Mutations in an antibody Fv modelled against a bacterial ArsR-type protein

The starting design was an antibody Fv with no reliably defined position on its target, a bacterial protein containing an ArsR-type helix-turn-helix domain. All structures and effects described here were predicted, and none comes from a binding measurement.

Target (possibly one domain of the protein): MIHKALSNKTRSDIMTWLKHPEDHFDEKPYLDQGLSFRTGICVGDIQAKSGLAQSVISSYLLTMQKAGLLESERIGKWTYYRRNEKQIKAFADYVQHQL

Starting design: VH: QVQLQESGAELVRPGASVKLSCKASGYDFIDNPFNWVKQRPGQGLEWIGNITPEKGKINYNQKFKDKATLTVDKSSNTAYIQLSSPTSEDSAVYYCTRLYLMRFYWGQGTTLTVSA VL: DIQLTQSPALMSASPGEKVTMTCSASSSVDMFYWYQQKPRSSPKPWIYLTQSLVSGVPARFSGSGSGTSYSLTISSMEAEDAATYYCQQYESGLSTFGGGTKLELK

Co-folded model of the target and the binder:
Amino acid sequence: MIHKALSNKTRSDIMTWLKHPEDHFDEKPYLDQGLSFRTGICVGDIQAKSGLAQSVISSYLLTMQKAGLLESERIGKWTYYRRNEKQIKAFADYVQHQL
Amino acid sequence: QVQLQESGAELVRPGASVKLSCKASGYDFIDNPFNWVKQRPGQGLEWIGNITPEKGKINYNQKFKDKATLTVDKSSNTAYIQLSSPTSEDSAVYYCTRLYLMRFYWGQGTTLTVSA
Amino acid sequence: DIQLTQSPALMSASPGEKVTMTCSASSSVDMFYWYQQKPRSSPKPWIYLTQSLVSGVPARFSGSGSGTSYSLTISSMEAEDAATYYCQQYESGLSTFGGGTKLELK
Repeated sequence: MIHKALSNKTRSDIMTWLKHPEDHFDEKPYLDQGLSFRTGICVGDIQAKSGLAQSVISSYLLTMQKAGLLESERIGKWTYYRRNEKQIKAFADYVQHQL
Repeated sequence: QVQLQESGAELVRPGASVKLSCKASGYDFIDNPFNWVKQRPGQGLEWIGNITPEKGKINYNQKFKDKATLTVDKSSNTAYIQLSSPTSEDSAVYYCTRLYLMRFYWGQGTTLTVSA
Repeated sequence: DIQLTQSPALMSASPGEKVTMTCSASSSVDMFYWYQQKPRSSPKPWIYLTQSLVSGVPARFSGSGSGTSYSLTISSMEAEDAATYYCQQYESGLSTFGGGTKLELK
């Protein structure tokens, strides 16, 4: 499931963007709303950076969340995604010990 | 849990400088704005302005830009409002509020009385 | 600055009546809030982000709206609901409050 979620270049790019969101997104709008990058990046910003249709990005984000790579949070009408650092660490630890 | 503790009630004479404080606690201190709100007796709520702690960015309601000076001490998580040349028009309850996760959290209010 | 106009300024309702009050913005806003205030008390957050009830707010309250038009509704008036209600918007680092709607028990 994790391997399949990362086999797409855009999905891998999303993981990269969310690892260091300060390099890819503007935090000011988030701070103005009492949020931060620790809350996650909204679907609209991820879609805008990807250049893909919203339905495509929503499908990718759901696939990556189902695989345990992402967490989401709904605040108001918006959904924010961030890396699931605990699960990513657990996967990395498994690979290190099994390989 | 977000908590805002404002300074105690003040009684001042006209023209005496006054500075009210609001200390935040109960969550990660980040660049969320502190807001100040004024309410005169029997009157509505007026937004004065806000300040972001880390970047120090200030927005004022135009009505208050020559009356109020907003500052923040990041090390103590404390925001301040200083009122220049207080008059009886400045007698009010001053509320500190803070936006966190798109919700406003309120302090208990500080009553300022400017005596004649 | 975005102006908020609350209507009516004053209204009365009997126990059990449905109550609706409105708040109109001079231009479109996204972050919208309601407060309840009783005499000699601080304003209490009541509804946040248009429709979400603050913890402890009775289920008879609801909020709705979008763009420039927002409302607060009480499905069945109770004596404890008599208070002044304020709307607030927050947009791009700036905020304003409406003038208030005073709701009295008839």

HC and LC denote the Fv's heavy and light chains, each numbered sequentially. Each variant was built on and compared with the best design so far, called the reference.

(1) HC Y100D/L101D placed acids in CDR-H3, and LC D30G removed one from CDR-L1. None of the original residues had a defined target partner. Predicted affinity fell, and the Fv remained without a reliable placement.

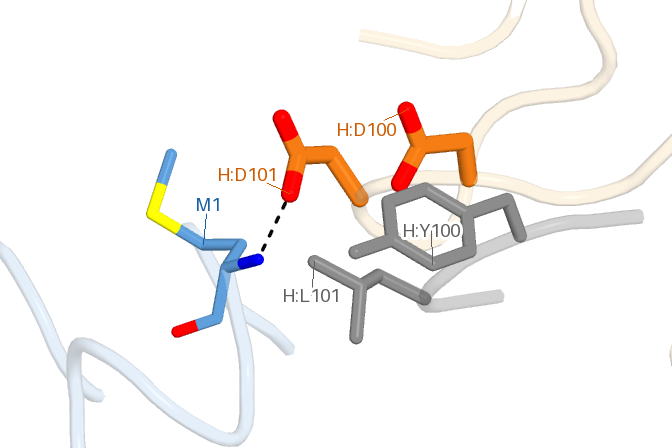
HC Y100D/L101D near target Met1, with old side chains in gray, new ones in orange and target residues in blue. Throughout, dashed lines are the polar contacts of just the one model drawn; only those that persist from model to model count as bonds in the text.

(2) HC M102W replaced a flexible CDR-H3 methionine, whose contacts were unknown, with a bulky aromatic residue. The variant was predicted to bind more weakly. No dependable interface emerged to explain why.

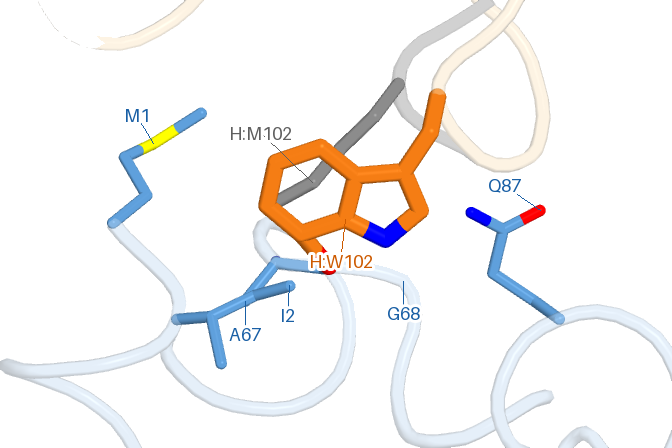
HC M102W with target Met1, Ile2, Ala67, Gly68 and Gln87.

(3) HC L99Y exchanged another CDR-H3 residue without known contacts for a hydroxyl-bearing ring. Predicted binding was reduced, and the orientation of the Fv stayed uncertain.

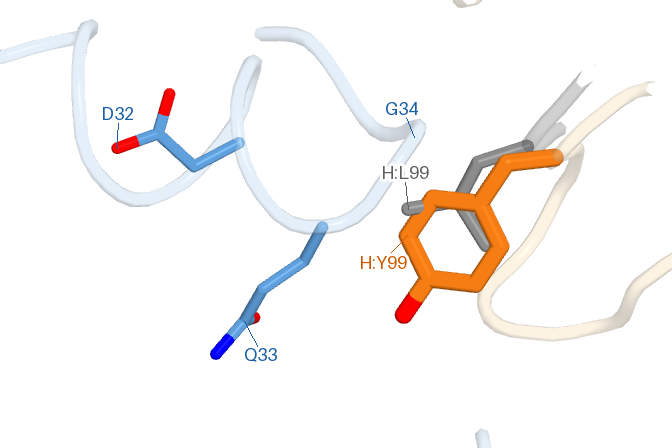
HC L99Y with target Asp32, Gln33 and Gly34.

(4) HC Y100N substituted a small amide for a tyrosine with no established partner. The mutation was predicted to be harmful. The complex was too poorly defined to suggest a cause.

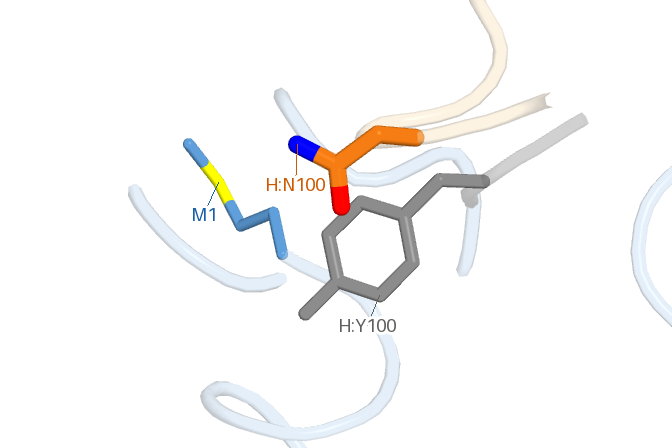
HC Y100N near target Met1.

(5) HC M102T with LC D30E/Y90W shortened a CDR-H3 side chain, lengthened the CDR-L1 acid and enlarged a CDR-L3 ring, all at sites with unresolved contacts. Predicted affinity dropped. The Fv still had no settled position, and the mutations could not be judged separately.

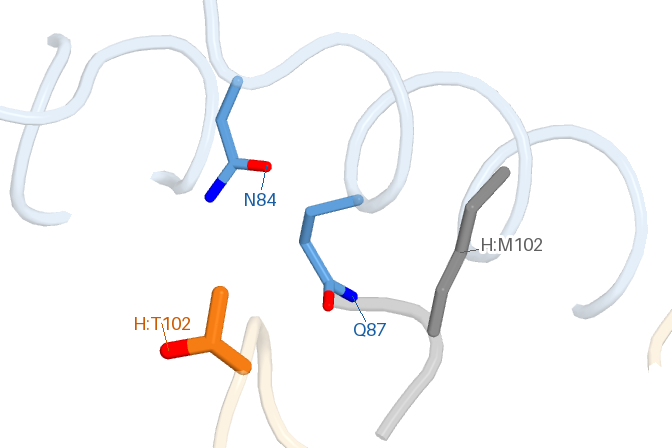
HC M102T with target Asn84 and Gln87.

(6) HC L99F gave the still unplaced leucine an aromatic ring without a hydroxyl. Weaker binding was predicted, again with no trustworthy contacts. Since tyrosine had fared similarly, a ring may have been a poor fit here.

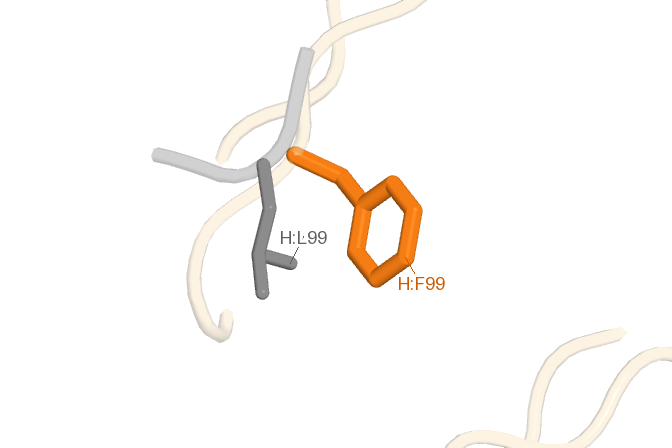
HC L99F, with no target residue close enough to be drawn.

(7) HC M102V introduced a short, branched side chain in place of the methionine, which still had no assigned partner. Predicted binding was reduced and the placement remained unclear. Neither a larger nor a smaller residue had improved on methionine.

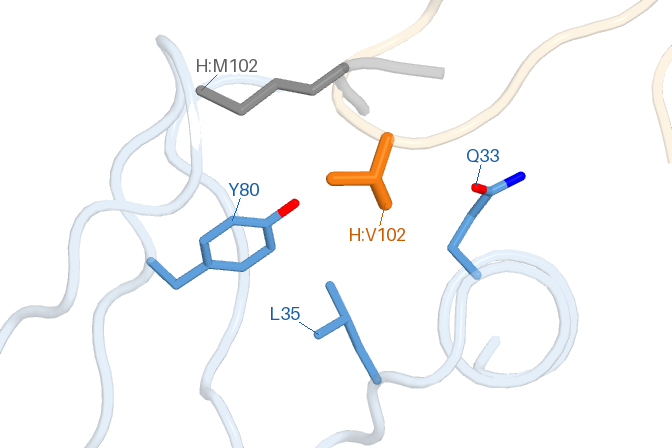
HC M102V with target Gln33, Leu35 and Tyr80.

(8) HC L101K put a long, positively charged side chain in CDR-H3, where leucine had no defined contacts. Predicted affinity rose, and the variant became the reference. The Fv now adopted a defined position. HC Lys101 formed a salt bridge with Glu73 on a target strand, lay against target Leu35 and Ile75, and made a backbone-to-backbone hydrogen bond with target Gly34. Lysine probably suited this site because its hydrocarbon stem could cover the nonpolar residues while its tip reached the acid.

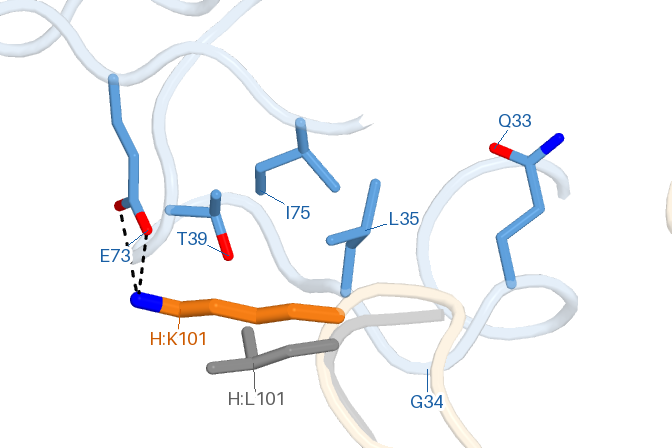
HC L101K with target Gln33, Gly34, Leu35, Thr39, Glu73 and Ile75.

(9) HC K55L/Y100R was combined with LC L49Y. In the reference, HC Lys55 in CDR-H2 only grazed target Leu31, as HC Tyr100 did target Gly34 and LC Leu49 in CDR-L2 did target Gly76. Predicted binding was essentially unchanged, and the reference was kept. HC Leu55 rested against target Lys28 and Leu31, LC Tyr49 met target Gly76 and Lys77, and HC Arg100 stayed peripheral. HC Lys57 also gained a salt bridge to target Asp32. The added contacts brought no net predicted benefit, although opposing effects may have cancelled.

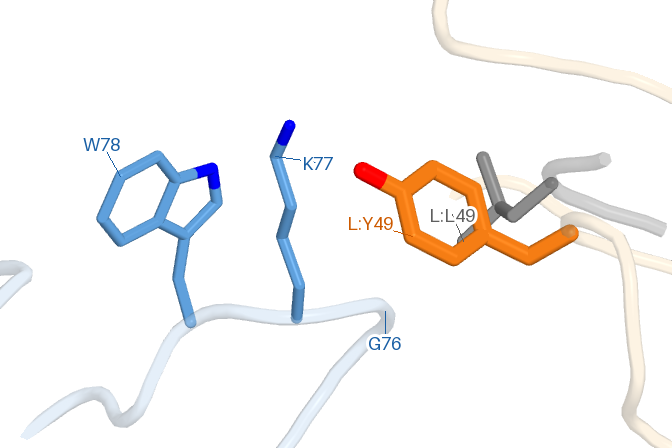
LC L49Y with target Gly76, Lys77 and Trp78.

(10) HC P33I replaced a CDR-H1 proline in faint contact with target Leu31 and Gly34. The mutation was predicted to be harmless but offered no gain, so it was not retained. The isoleucine sat against target Asp32 and Gly34. Salt bridges appeared from HC Asp31 to target Arg38 and from HC Lys57 to target Asp32, and HC Met102 reached target Leu35. However, HC Asn32 lost its hydrogen bond to the target Gly34 backbone, and HC Leu99 lost contact with that glycine. Gains and losses plausibly balanced.

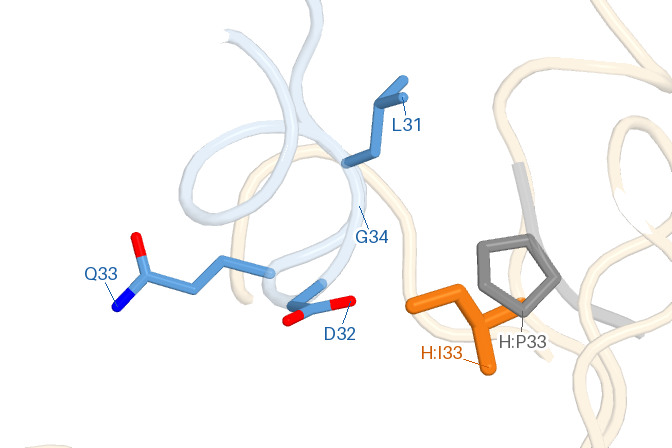
HC P33I with target Leu31, Asp32, Gln33 and Gly34.

(11) HC L99R was introduced with LC L49V/Y90L. HC Leu99 had lain against target Gln33 and Gly34, while LC Leu49 and Tyr90 had brushed target Gly76 and Asp32, respectively. Predicted affinity fell sharply, and the Fv lost its defined position. A bulky charged group at HC 99 may have disturbed the fit, but the smaller LC side chains could also have been responsible.

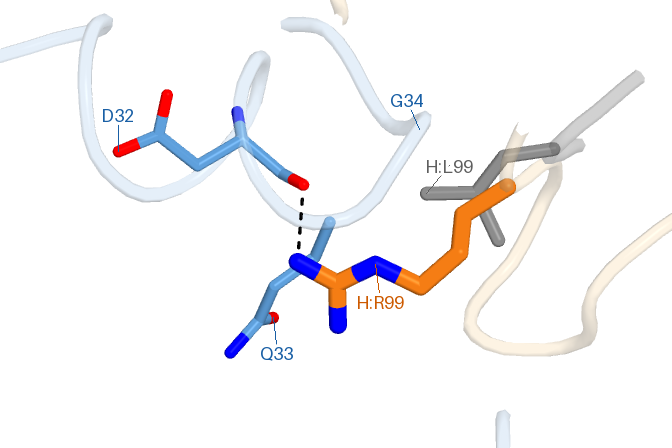
HC L99R with target Asp32, Gln33 and Gly34.

(12) HC F29G/N32R/L99K altered CDR-H1 and CDR-H3 together. HC Phe29 had touched target Ser36, HC Asn32 had hydrogen-bonded to the target Gly34 backbone, and HC Leu99 had covered target Gln33 and Gly34. The variant was predicted to bind far more weakly, and no reliable interface remained. Removing the phenylalanine may have loosened CDR-H1, or arginine may have crowded the target loop, but this variant did not separate the causes.

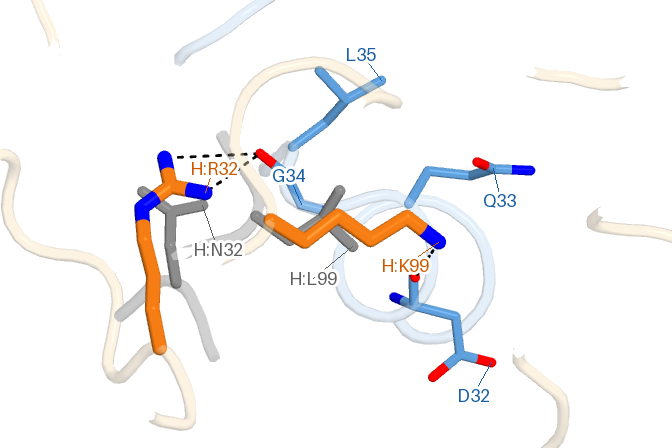
HC N32R/L99K with target Asp32, Gln33, Gly34 and Leu35.

(13) HC L99K alone replaced the leucine that adjoined target Gln33 and Gly34. Predicted binding stayed about the same, and the reference stood. The lysine kept contact with Gln33 and hydrogen-bonded to the target Asp32 backbone. HC Met102 reached target Tyr80, and HC Lys57 was no longer near the like charge of target Lys28. Against this, the HC Asn32 hydrogen bond and the contact of LC Met31 with target Gln33 disappeared. The lysine stem apparently stood in for leucine, suggesting that the loss in variant 12 involved one or both CDR-H1 mutations.

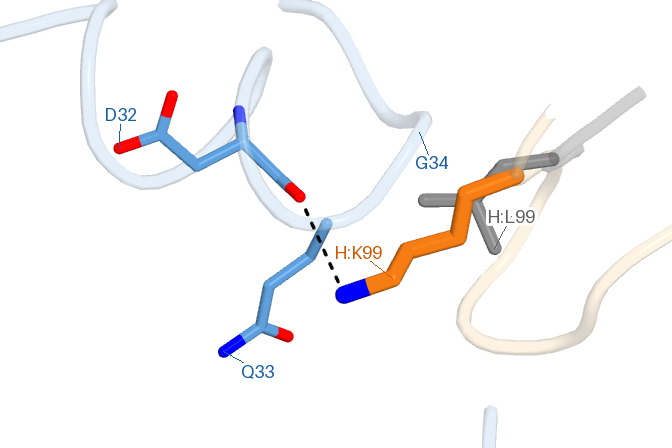
HC L99K with target Asp32, Gln33 and Gly34.

(14) HC L99S shortened the same leucine, in contact with target Gln33 and Gly34, to a small polar residue. This was predicted to be very harmful, and the Fv could no longer be placed with confidence. Serine probably lacked the reach and hydrocarbon surface that both leucine and lysine offered Gln33.

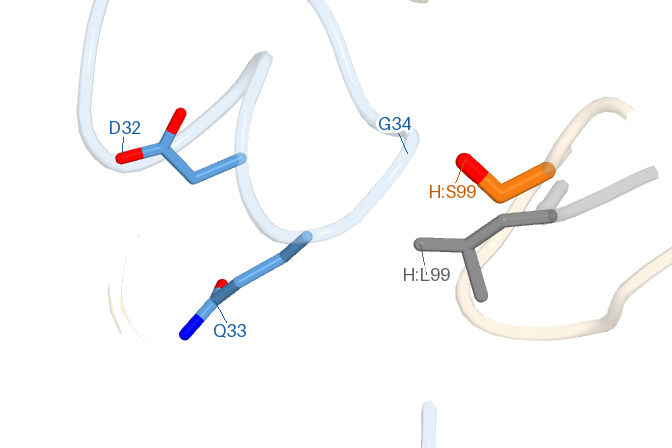
HC L99S with target Asp32, Gln33 and Gly34.

(15) HC L99E/K101R was paired with LC L49P. HC Leu99 had met target Gln33 and Gly34, HC Lys101 had engaged target Gly34, Leu35, Glu73 and Ile75, and LC Leu49 had skimmed target Gly76. Predicted binding was greatly reduced, leaving no well-defined complex. Glutamate may have been repelled by target Asp32, arginine may have fitted the lysine site poorly, or proline may have distorted CDR-L2. None of these mutations was tested alone.

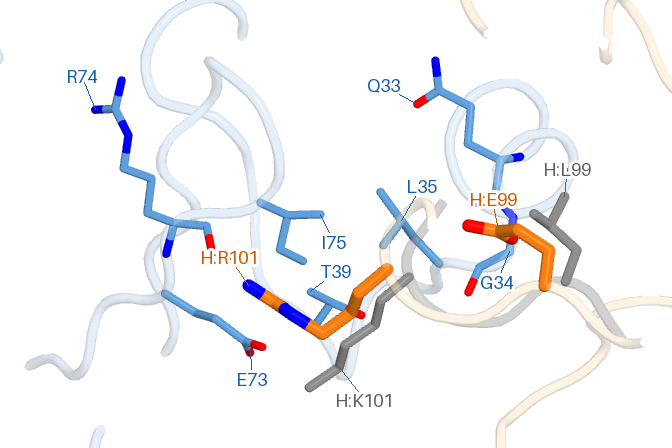
HC L99E/K101R with target Gln33, Gly34, Leu35, Thr39, Glu73, Arg74 and Ile75.

(16) HC K55Y replaced the CDR-H2 lysine that had marginal contact with target Leu31. The variant was predicted to bind more tightly and became the reference. The tyrosine lay against Lys28 and Leu31 on a target helix. HC Pro33, LC Asp30 and LC Leu49 gained contact with target Asp32, Trp78 and Gly76, respectively, and HC Lys57 no longer sat near target Lys28. HC Asn32 and Leu99 both lost their interactions with target Gly34. A broad, uncharged ring likely suited this helix surface better than lysine did. Leucine had reached the same residues in variant 9 without a net predicted gain, but other mutations had accompanied it.

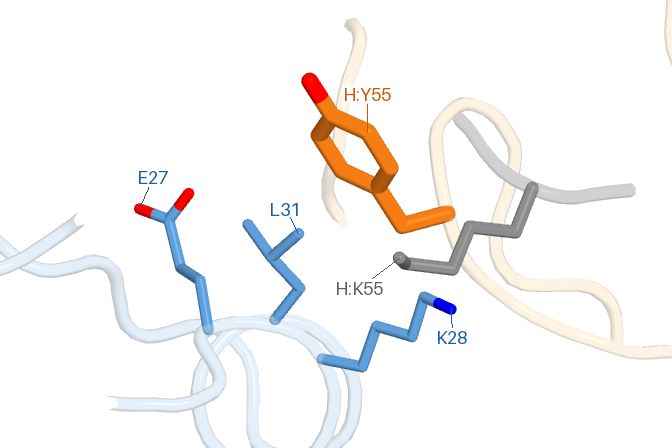
HC K55Y with target Glu27, Lys28 and Leu31.

(17) HC D31N/E54Y removed acids from CDR-H1 and CDR-H2, and LC S92G removed a CDR-L3 side chain. HC Asp31 had touched target Leu31, whereas HC Glu54 and LC Ser92 had no persistent partner. Predicted binding was improved, and all three mutations were carried forward. HC Tyr54 now lay against target Leu31, while HC Asn31 and LC Gly92 made no lasting contact. An aromatic ring in place of an acid beside this leucine was a plausible source of the gain, although its contribution was not isolated.

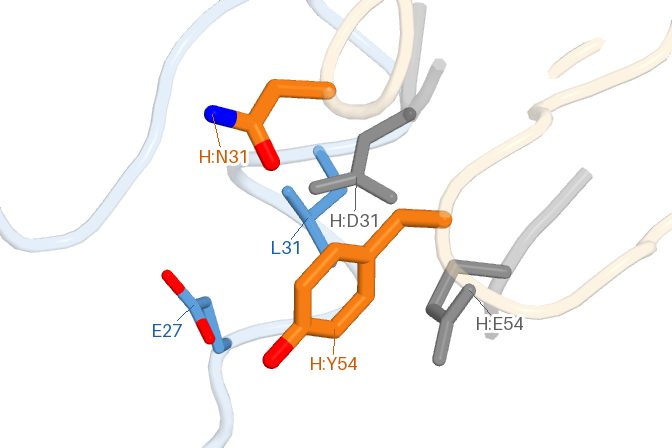
HC D31N/E54Y with target Glu27 and Leu31.

Variant 17 was the best design overall, carrying HC D31N/E54Y/K55Y/L101K and LC S92G. Its predicted binding was much better than that of the starting design, although the interface was modelled with only moderate confidence.

Final design: VH: QVQLQESGAELVRPGASVKLSCKASGYDFINNPFNWVKQRPGQGLEWIGNITPYYGKINYNQKFKDKATLTVDKSSNTAYIQLSSPTSEDSAVYYCTRLYKMRFYWGQGTTLTVSA VL: DIQLTQSPALMSASPGEKVTMTCSASSSVDMFYWYQQKPRSSPKPWIYLTQSLVSGVPARFSGSGSGTSYSLTISSMEAEDAATYYCQQYEGGLSTFGGGTKLELK

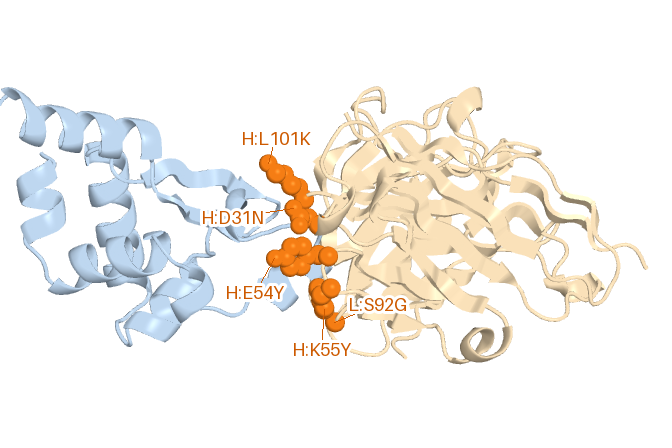
The final complex, with the target in pale blue, the Fv in pale orange and side chains that differ from the start as orange spheres.

The predictions favored a binder spanning the target's helix and loop from Lys28 to Leu35 and its strands and loop from Glu73 to Trp78. CDR-H3 held the center. Lysine at HC 101 combined charge pairing with target Glu73, nonpolar contact with Leu35 and Ile75, and a backbone bond to Gly34. Flexible HC Met102 touched target Gln33, Ile75 and Trp78 and bonded to the Gln33 backbone. HC 99 appeared to need an aliphatic stretch against Gln33, which leucine or lysine supplied.

On the helix, the models favored tyrosines at HC 54 and 55 over target Leu31, with the latter also covering Lys28. Target Asp32 took a hydrogen bond from HC Tyr55, a salt bridge from HC Lys57 and a bond to its backbone from LC Tyr90, with HC Pro33 alongside. LC Asp30 paired with target Lys77 and touched Trp78, LC Leu49 covered target Ile75 and Gly76, and LC Met31 met target Gln33. The individual value of these supporting contacts was not established.

The predictions argued most strongly against serine at HC 99. With less certainty, because the Fv had no defined position at the time, they also disfavored aromatic residues there, asparagine at HC 100, and tryptophan or valine at HC 102. Additional contacts did not by themselves raise predicted affinity.